The target is a DUF5655 domain-containing protein from Nitrososphaeria.

Target sequence: MSKFGFYPEKSGISFESHLEGLEEQTRALLLNLRTFIKSLGDNVIEEPRPHRIAYAKSLNFRIFVDVQPKDDSLIISIRKGRTDPLITCIVKSPSELEVIKVQISEAYSKIK

Starting nanobody, numbered sequentially rather than by an antibody scheme: EVQLVESGGGLVQAGGSLRLSCVASGITVDGHLMAWYRQPPGNERDWVATILIEHEVYADSVKGRFTVSRDNAKNTLYLQMNSLEPEDTATYYCWDNLRNIWGQGTLVTVSS

The predicted pose of the binder on its target:
């Protein structure tokens, strides 16, 4: 939980700050992904960090996905559980994003 | 040295089957988004299938005939091709999303 304790949004680190400098298609992918992740449940916590955005469930504060926006791509890491492999993908297209959404949904469901 | 090596291509009559293999070396591909592409003679490279963990997505032209799978113990991706048609004639490439690595390809020729 220490990861969520001291990242105030007013220190220049916000979701919106991660939109700066992105190519138009990457910006659209990030906004689409954000909407999807937040739609998974009311208990989803979004924590913007200097280089990435972490998403966790409020009950256990376990990160199930983090997103690192780059100029032309999103680097997405997904955690389902200790015994599951870490899933890391570089997403540049909507079709790649759709495959990733399935894995994010499963990770959200498995995180206790 | 990190590489992907495809094999299993060859000449087959229409209606036949082939199984392609893609062996990864120098990296472990468990948890990687991976895909098969194909390049018909004189044409651009077309997407065939994608796999991430146990989720698979196929191009419409191959649905019901092709199956992508993986064996993590052998660090190998497979493409089972059934009910082959002359239009499936192409060089088939394996791709790893995270490292942006392509294999050198294996030629599949389907005769009528």
């Amino acid at each position: 939980m220490s990861k969520f304790g001291f990242y105030p949004e007013k220190s220049g680190i916000s979701f919106e700050s991660h939109l700066e400098g992105l190519e138009e298609q990457t910006r659209a992918l990030l906004l689409n992904l954000r909407t999807f992740i937040k739609s998974l449940g009311d208990n989803v916590i979004e924590e913007p960090r200097p280089h990435r955005i972490a998403y966790a469930k409020s009950l256990n504060f376990r990160i199930f996905v983090d997103v690192q926006p780059k100029d032309d791509s999103l680097i997405i890491s997904i955690r389902k559980g200790r015994t599951d492999p870490l899933i890391t993908c570089i997403v540049k297209s909507p079709s790649e994003l759709e495959v990733i959404k399935v894995q994010i949904s499963e990770a959200y469901s498995k995180i206790k | 040295e990190v590489q992907l090596v495809e094999s299993g291509g060859g000449l087959v009559q229409a209606g036949g089957s082939l199984r392609l293999s893609c062996v990864a070396s120098g990296i472990t591909v468990d948890g990687h988004l991976m895909a098969w592409y194909r390049q018909p003679p004189g044409n651009e490279r077309d997407w065939v299938a994608t796999i991430l963990i146990e989720h698979e997505v196929y191009a419409d032209s191959v649905k019901g005939r092709f199956t992508v799978s993986r064996d993590n113990a052998k660090n190998t991706l497979y493409l089972q091709m059934n009910s082959l048609e002359p239009e499936d004639t192409a060089t088939y490439y394996c791709w790893d999303n995270l490292r942006n690595i392509w294999g050198q390809g294996t030629l599949v020729t389907v005769s009528s």

Every structure and outcome here comes from computer prediction, with nothing measured in an assay.

Round 1 makes L33V in the binder's CDR1 and I53Y in its CDR2. The starting nanobody, the first parent sequence, cannot be placed reliably on the target, so neither Leu33 nor Ile53 has known partners. What is the predicted consequence for binding?

Result: Decline. The variant cannot be placed reliably either, so contacts do not explain the drop. The parent sequence stays.

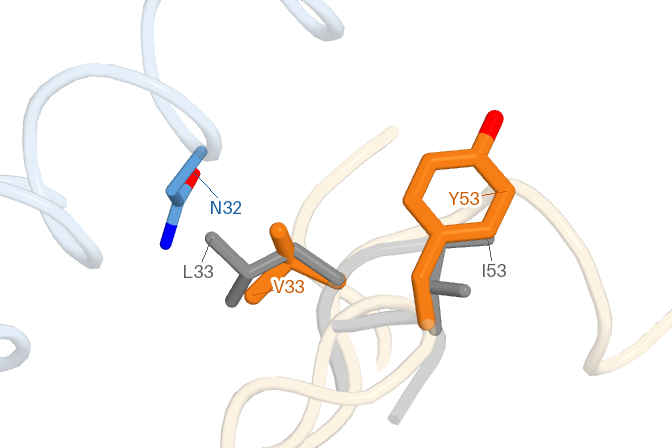
L33V and I53Y near target Asn32, with the old binder laid onto the new pose; close-ups show old side chains in gray, new ones in orange and target residues in blue. These views use one predicted model apiece and draw its polar contacts as dashes; the discussion ignores those that don't recur across predictions.

Round 2 pairs D30I in CDR1 with N97M in CDR3, replacing two polar binder residues whose contacts are unknown. Should this variant bind worse than the parent sequence?

Result: Yes, it is predicted to bind worse. The added hydrophobic side chains bring no settled interface, and both mutations are dropped.

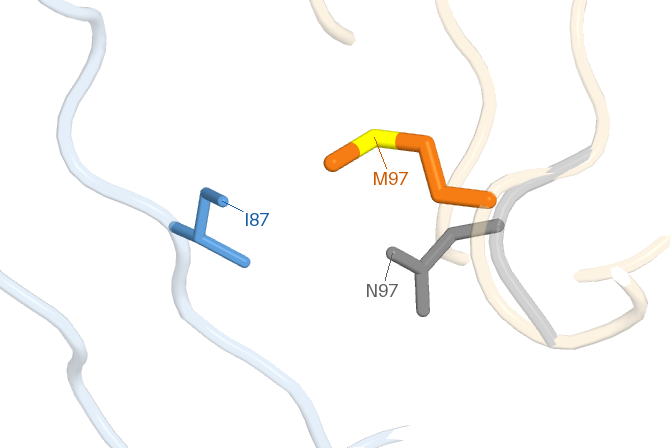
N97M near target Ile87, with the old binder laid onto the new pose.

Round 3 enlarges the binder's Gly31 in CDR1 and Leu52 in CDR2, neither with established contacts. True or false: G31I with L52F changes predicted binding very little?

Result: False; predicted binding deteriorates. The pose remains uncertain, so neither larger side chain can be singled out. The pair is discarded.

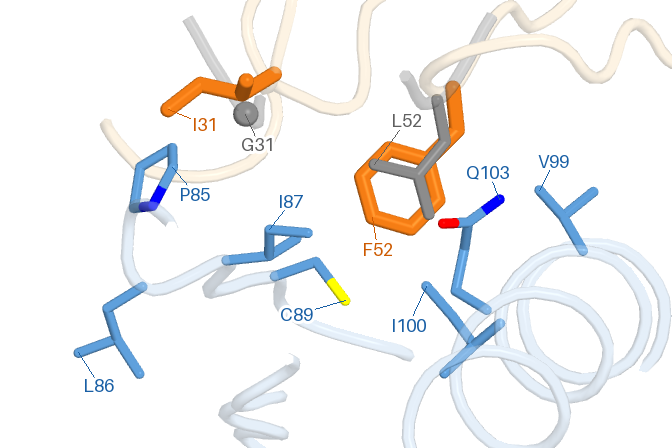
G31I and L52F with target Pro85, Leu86, Ile87, Cys89, Val99, Ile100 and Gln103.

Round 4 combines L52Y in CDR2 with N97V in CDR3, where the binder's Leu52 and Asn97 have no dependable partners. Would swapping the parent sequence for this variant improve the design?

Result: No, it is a predicted setback, and the parent sequence stays. Both an aromatic residue at 52 and a hydrophobic one at 97 have now lost twice, though never alone and never with contacts that say why.

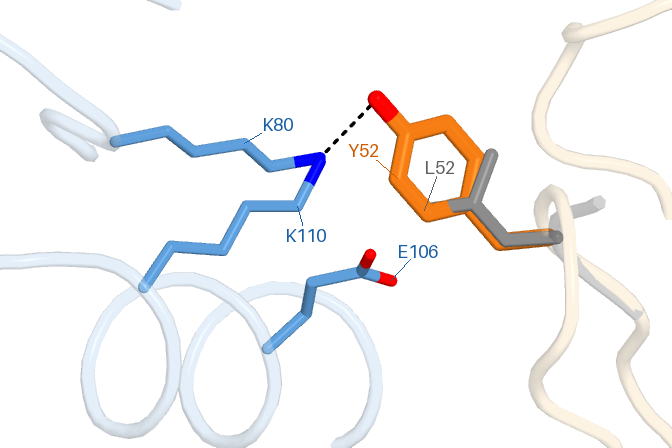
L52Y near target Lys80, Glu106 and Lys110, with the old binder laid onto the new pose.

Round 5 tests L33V by itself, shortening a binder leucine whose place on the target is unresolved. Is that good or bad for predicted binding?

Result: Bad, and it is not kept. No trustworthy pose emerges, but this time the loss belongs to one mutation. Valine is shorter and branches next to the backbone, so position 33 may need more reach or flexibility.

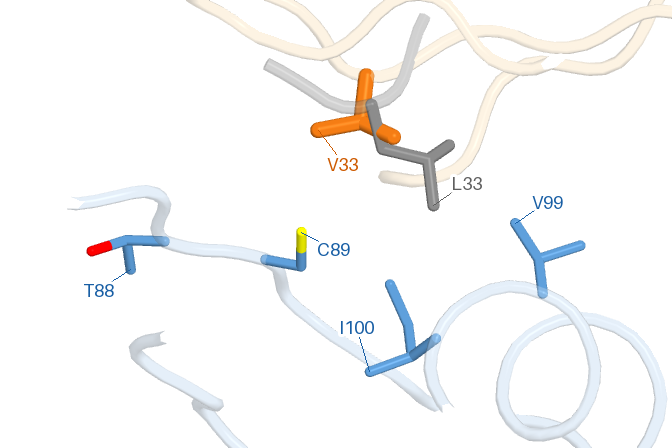
L33V with target Thr88, Cys89, Val99 and Ile100.

Round 6 removes the side chains of the binder's Asp30 and Leu52, which have no assigned contacts. Is there any binding benefit from D30G with L52G?

Result: None; the pair is a predicted liability and is set aside. The binding position stays undefined. Glycine may loosen the loops while offering little surface to bury.

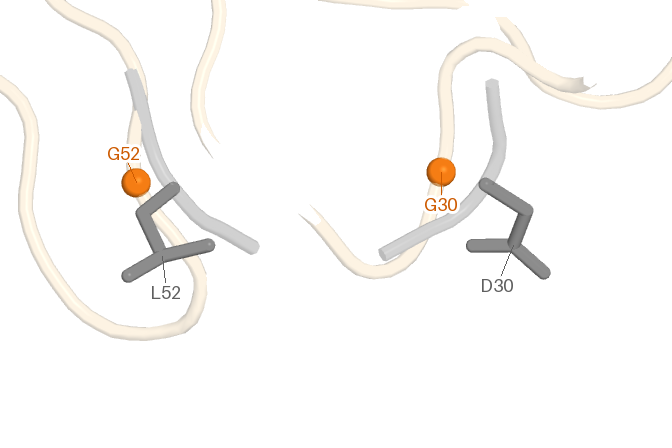
D30G and L52G, with the old binder laid onto the new pose and no target residue close enough to draw.

Round 7 makes I53P alone, at a CDR2 isoleucine with no known partner. What verdict describes the expected effect on binding?

Result: Decline. The parent sequence stays, and there are no reliable contacts to interpret. Proline restricts the backbone and removes its amide hydrogen, which may not suit this loop.

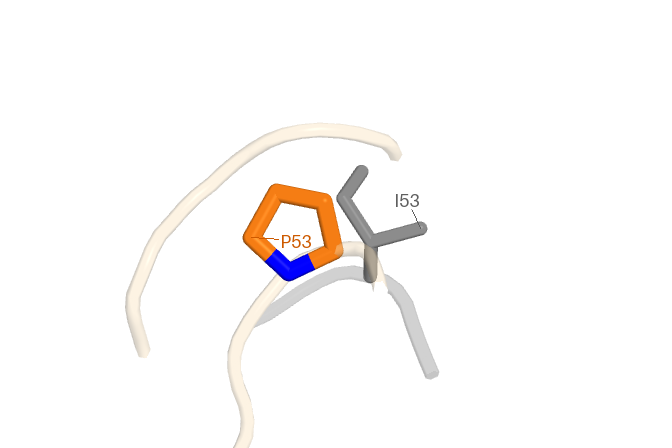
I53P, with the old binder laid onto the new pose and no target residue within drawing range.

Round 8 joins L33M to I53P, again replacing binder residues with undetermined contacts. Should we expect weaker binding than from the parent sequence?

Result: Yes, modelled binding is worse and the pose is still doubtful. Both mutations are dropped. Since I53P also loses alone, this says little about methionine at 33.

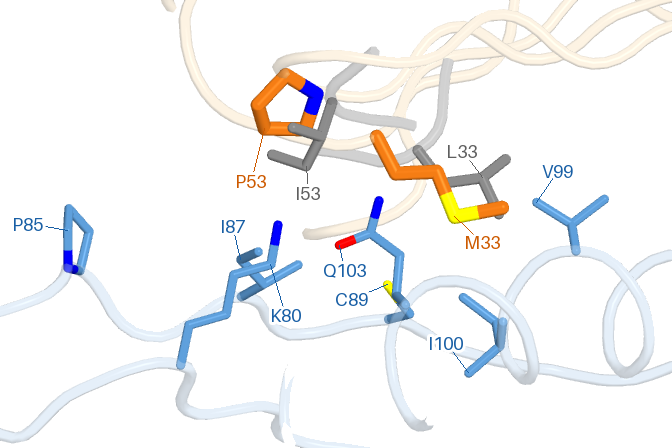
L33M and I53P with target Lys80, Pro85, Ile87, Cys89, Val99, Ile100 and Gln103.

Round 9 puts a positive charge at the binder's Gly31 and reshapes Ile53, neither yet located on the target. True or false: G31K with I53L leaves predicted binding much as it is?

Result: True. Leucine is a conservative substitute for isoleucine, and the lysine has no evident effect, though an uncertain pose is weak evidence of tolerance. The parent sequence is retained.

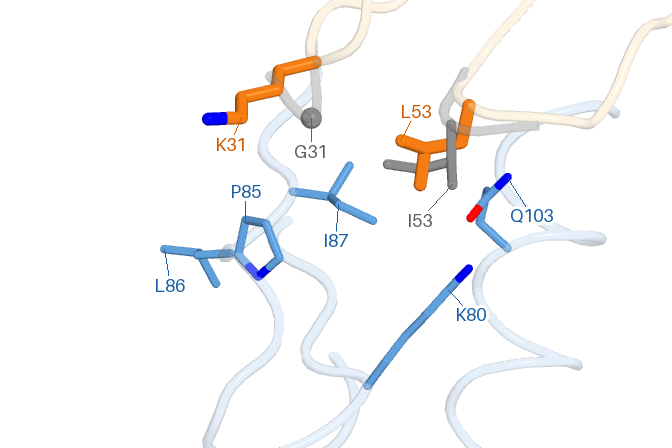
G31K and I53L with target Lys80, Pro85, Leu86, Ile87 and Gln103.

Round 10 makes I53E and V57A, replacing two hydrophobic CDR2 residues whose partners are unresolved. Would this variant be an improvement on the parent sequence?

Result: No, a setback is predicted and the variant is rejected. It finds no clear position on the target. Losing nonpolar surface could be responsible, but the two mutations cannot be separated.

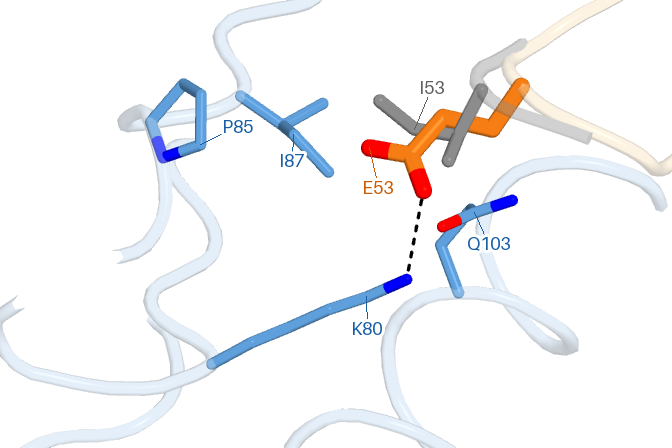
I53E with target Lys80, Pro85, Ile87 and Gln103.

Round 11 makes H55T in CDR2, where the binder's His55 has no defined contacts. Is it expected to be good or bad for binding?

Result: Good. Predicted binding improves, and the nanobody now takes up a credible position on the target. Its Thr55 rests against target Val99 and Val102 and hydrogen-bonds to Gln103, all on a helix. Threonine's methyl group and hydroxyl plausibly suit this mix of nonpolar and polar neighbours better than a bulkier imidazole ring. The H55T variant becomes the parent sequence.

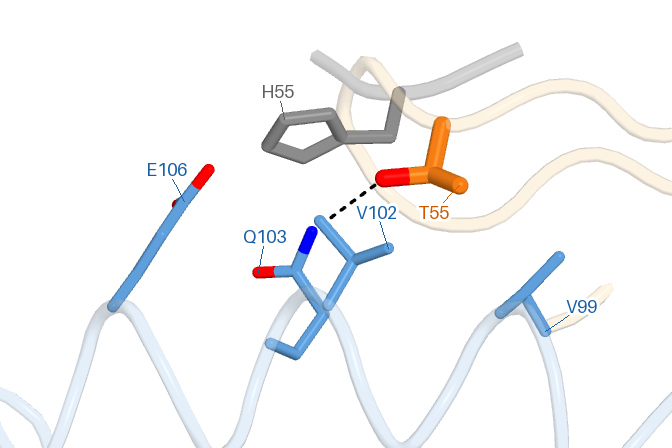
H55T with target Val99, Val102, Gln103 and Glu106.

Round 12 makes G31E and L33D. The binder's Gly31 only grazes target Ile87, while Leu33 sits between Cys89 on a target strand and Glu96 and Val99 on the helix. Does predicted binding benefit?

Result: No, it suffers badly, and the pose becomes unreliable. Aspartate at 33 would put a negative charge in a largely nonpolar site beside target Glu96. That is a likely cause, although G31E may contribute. Neither is kept.

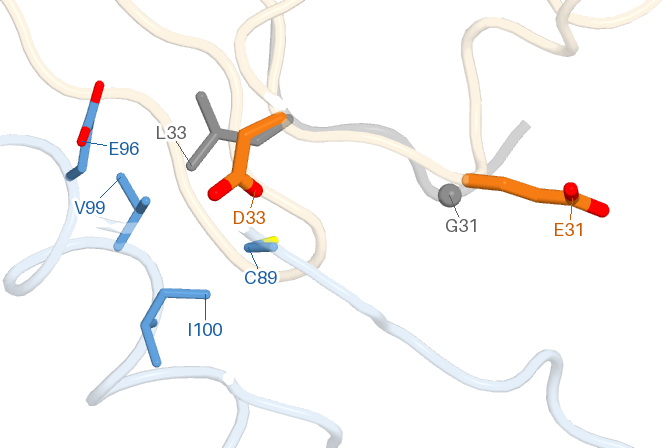
G31E and L33D with target Cys89, Glu96, Val99 and Ile100, the variant laid onto the earlier design's pose.

Round 13 makes L33I and L98M. The binder's Leu33 touches target Cys89, Glu96 and Val99, and Leu98 in CDR3 lies against target Thr88. What happens to predicted binding?

Result: Collapse. Both mutations preserve hydrophobicity, yet no dependable pose survives, so the parent sequence stays. Isoleucine branches near the backbone like the valine of round 5, suggesting that shape matters at 33, but L98M cannot be cleared.

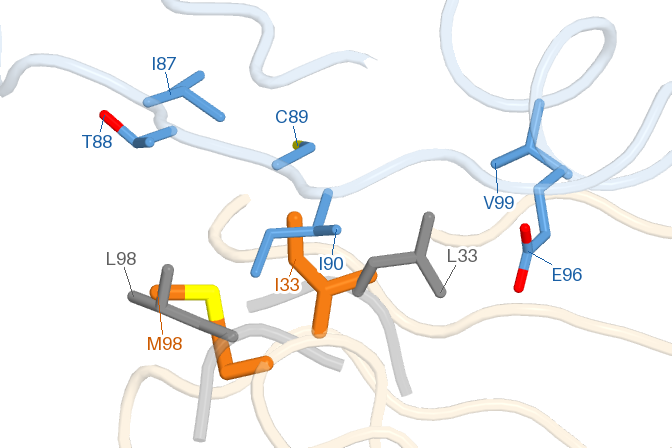
L33I and L98M with target Ile87, Thr88, Cys89, Ile90, Glu96 and Val99.

Round 14 makes L33R and V57M. The binder's Leu33 has target Glu96 among its partners, alongside Cys89 and Val99, and Val57 in CDR2 meets target Glu98 and Val99. Should the variant bind worse than the parent sequence?

Result: Yes, far worse in the prediction, and it is discarded. Its placement is too uncertain to show any salt bridge to target Glu96. Arginine may be too long and too costly to bury here, and methionine at 57 could also interfere.

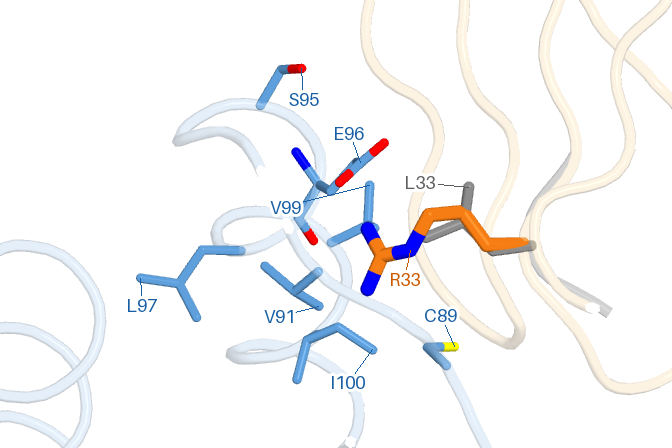
L33R with target Cys89, Val91, Ser95, Glu96, Leu97, Val99 and Ile100, the variant laid onto the earlier design's pose.

Round 15 makes G31Y and I53H. The binder's Gly31 brushes target Ile87, and Ile53 nestles against target Ile87 and Gln103. True or false: predicted binding hardly changes?

Result: True. The binder's Tyr31 gains contact with target Pro85 and Ile87, but His53 only skims Lys80 and Gln103, and the binder's Leu33 loses target Val99. The gains and losses may cancel. The parent sequence is unchanged.

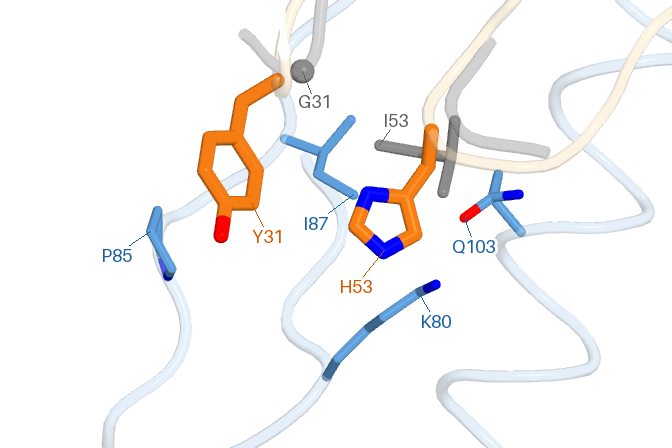
G31Y and I53H with target Lys80, Pro85, Ile87 and Gln103.

Round 16 makes L33M and I53F. The binder's Leu33 contacts target Cys89, Glu96 and Val99, and Ile53 contacts target Ile87 and Gln103. Would adopting this variant improve the design?

Result: Yes, a large improvement is predicted, and it becomes the parent sequence. The binder's Met33 keeps leucine's partners and also reaches target Ile100, while Phe53 keeps those of isoleucine. A flexible, unbranched methionine may fit better between strand and helix, and the phenyl ring may cover target Ile87 more fully, but neither is tested alone. The gain comes even though the binder's Leu52 loses target Cys89 and Ile100, and Thr55 loses its hydrogen bond to target Gln103.

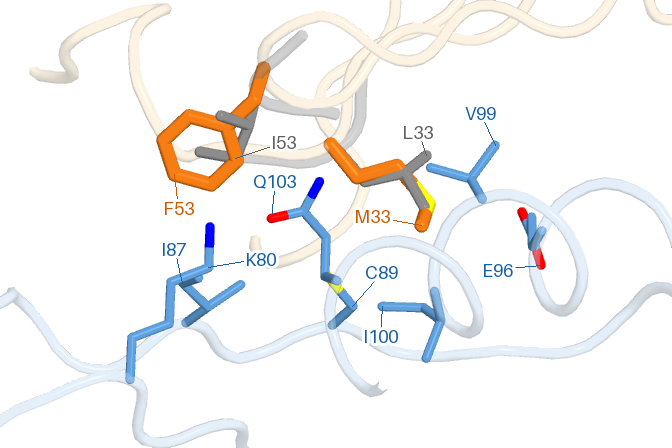
L33M and I53F with target Lys80, Ile87, Cys89, Glu96, Val99, Ile100 and Gln103.

Round 17 makes M33F, where the binder's methionine lies among target Cys89, Glu96, Val99 and Ile100. Is this good or bad for modelled binding?

Result: Very bad. This single mutation is enough to make the pose unreliable, so Met33 stays. Hydrophobicity alone is evidently insufficient, and a broad, rigid ring probably cannot fit where leucine and methionine do.

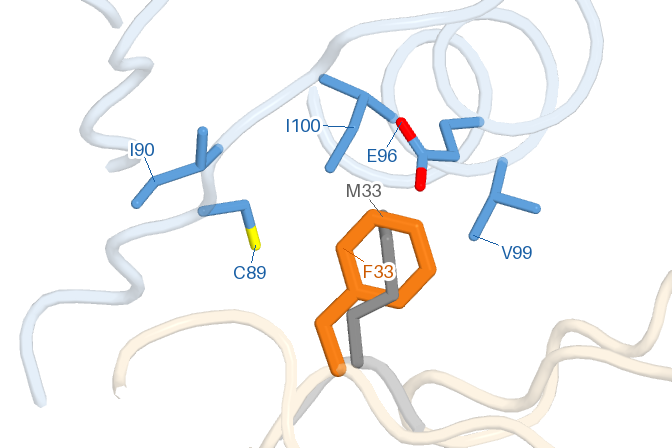
M33F with target Cys89, Ile90, Glu96, Val99 and Ile100.

Round 18 makes M33R and F53Y. The binder's Met33 touches target Cys89, Glu96, Val99 and Ile100, while Phe53 covers target Ile87 and Gln103. Is any binding benefit expected?

Result: None; the pair is predicted to be a severe liability and is rejected. No convincing interface remains. Arginine at 33 is the natural suspect, as in round 14, but tyrosine at 53 also features in the loss of round 1, and neither is isolated.

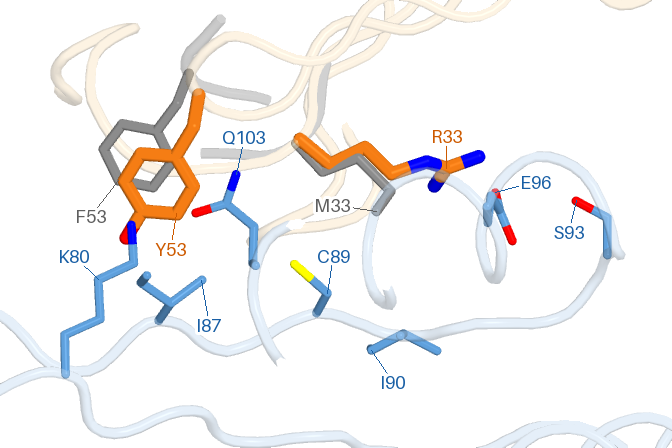
M33R and F53Y with target Lys80, Ile87, Cys89, Ile90, Ser93, Glu96 and Gln103, the variant laid onto the earlier design's pose.

Round 19 makes G31N and E56T. The binder's Gly31 makes glancing contact with target Ile87, and Glu56 in CDR2 has no consistent partner. Which word sums up the predicted effect on binding?

Result: Improvement, and both mutations are carried forward. The binder's Asn31 hydrogen-bonds to the backbone of target Leu86, in the loop before the strand, while Thr56 stays free of lasting contacts. The new bond is a plausible reason, though removing the charge at 56 could help indirectly.

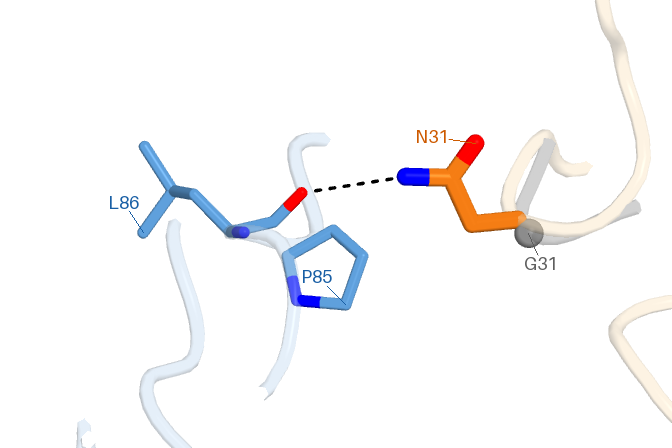
G31N with target Pro85 and Leu86.

The best design overall carries G31N, L33M, I53F, H55T and E56T. It has a confidently modelled interface and is predicted to bind far better than the starting nanobody.

Final sequence: EVQLVESGGGLVQAGGSLRLSCVASGITVDNHMMAWYRQPPGNERDWVATILFETTVYADSVKGRFTVSRDNAKNTLYLQMNSLEPEDTATYYCWDNLRNIWGQGTLVTVSS

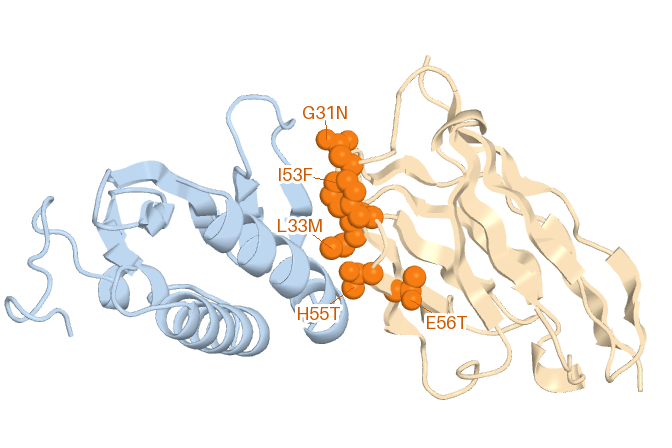
The whole final complex, with the target in pale blue, the binder in pale orange and the side chains that differ from the start as orange spheres.

The predictions favor a binder that covers both the target's strand from Ile87 to Ile90 and its helix from Ser95 to Gln103. Binder position 33 bridges them, touching target Cys89, Glu96 and Val99, and appears to need a flexible nonpolar side chain such as methionine or leucine. At 53, the favored design lays phenylalanine over target Ile87 and Gln103. At 55, compact threonine against target Val99 and Val102 is favored over histidine, and it is the only mutation shown to help on its own.

Around these positions, the binder's Thr50, Leu52 and Val57 also gather on target Val99, while framework Trp47 meets target Ser95 and Leu98 in CDR3 meets target Thr88. Amide residues suit the exposed target backbone, with the binder's Asn31 hydrogen-bonding to target Leu86 and Asn97 to target Ile90.

The predictions argue most directly against phenylalanine or valine at 33 and proline at 53, each of which loses alone. Charged residues or isoleucine at 33, tyrosine or glutamate at 53, and the replacements tried at 30, 52, 57, 97 and 98 also look unfavorable, although that evidence comes only from paired mutations.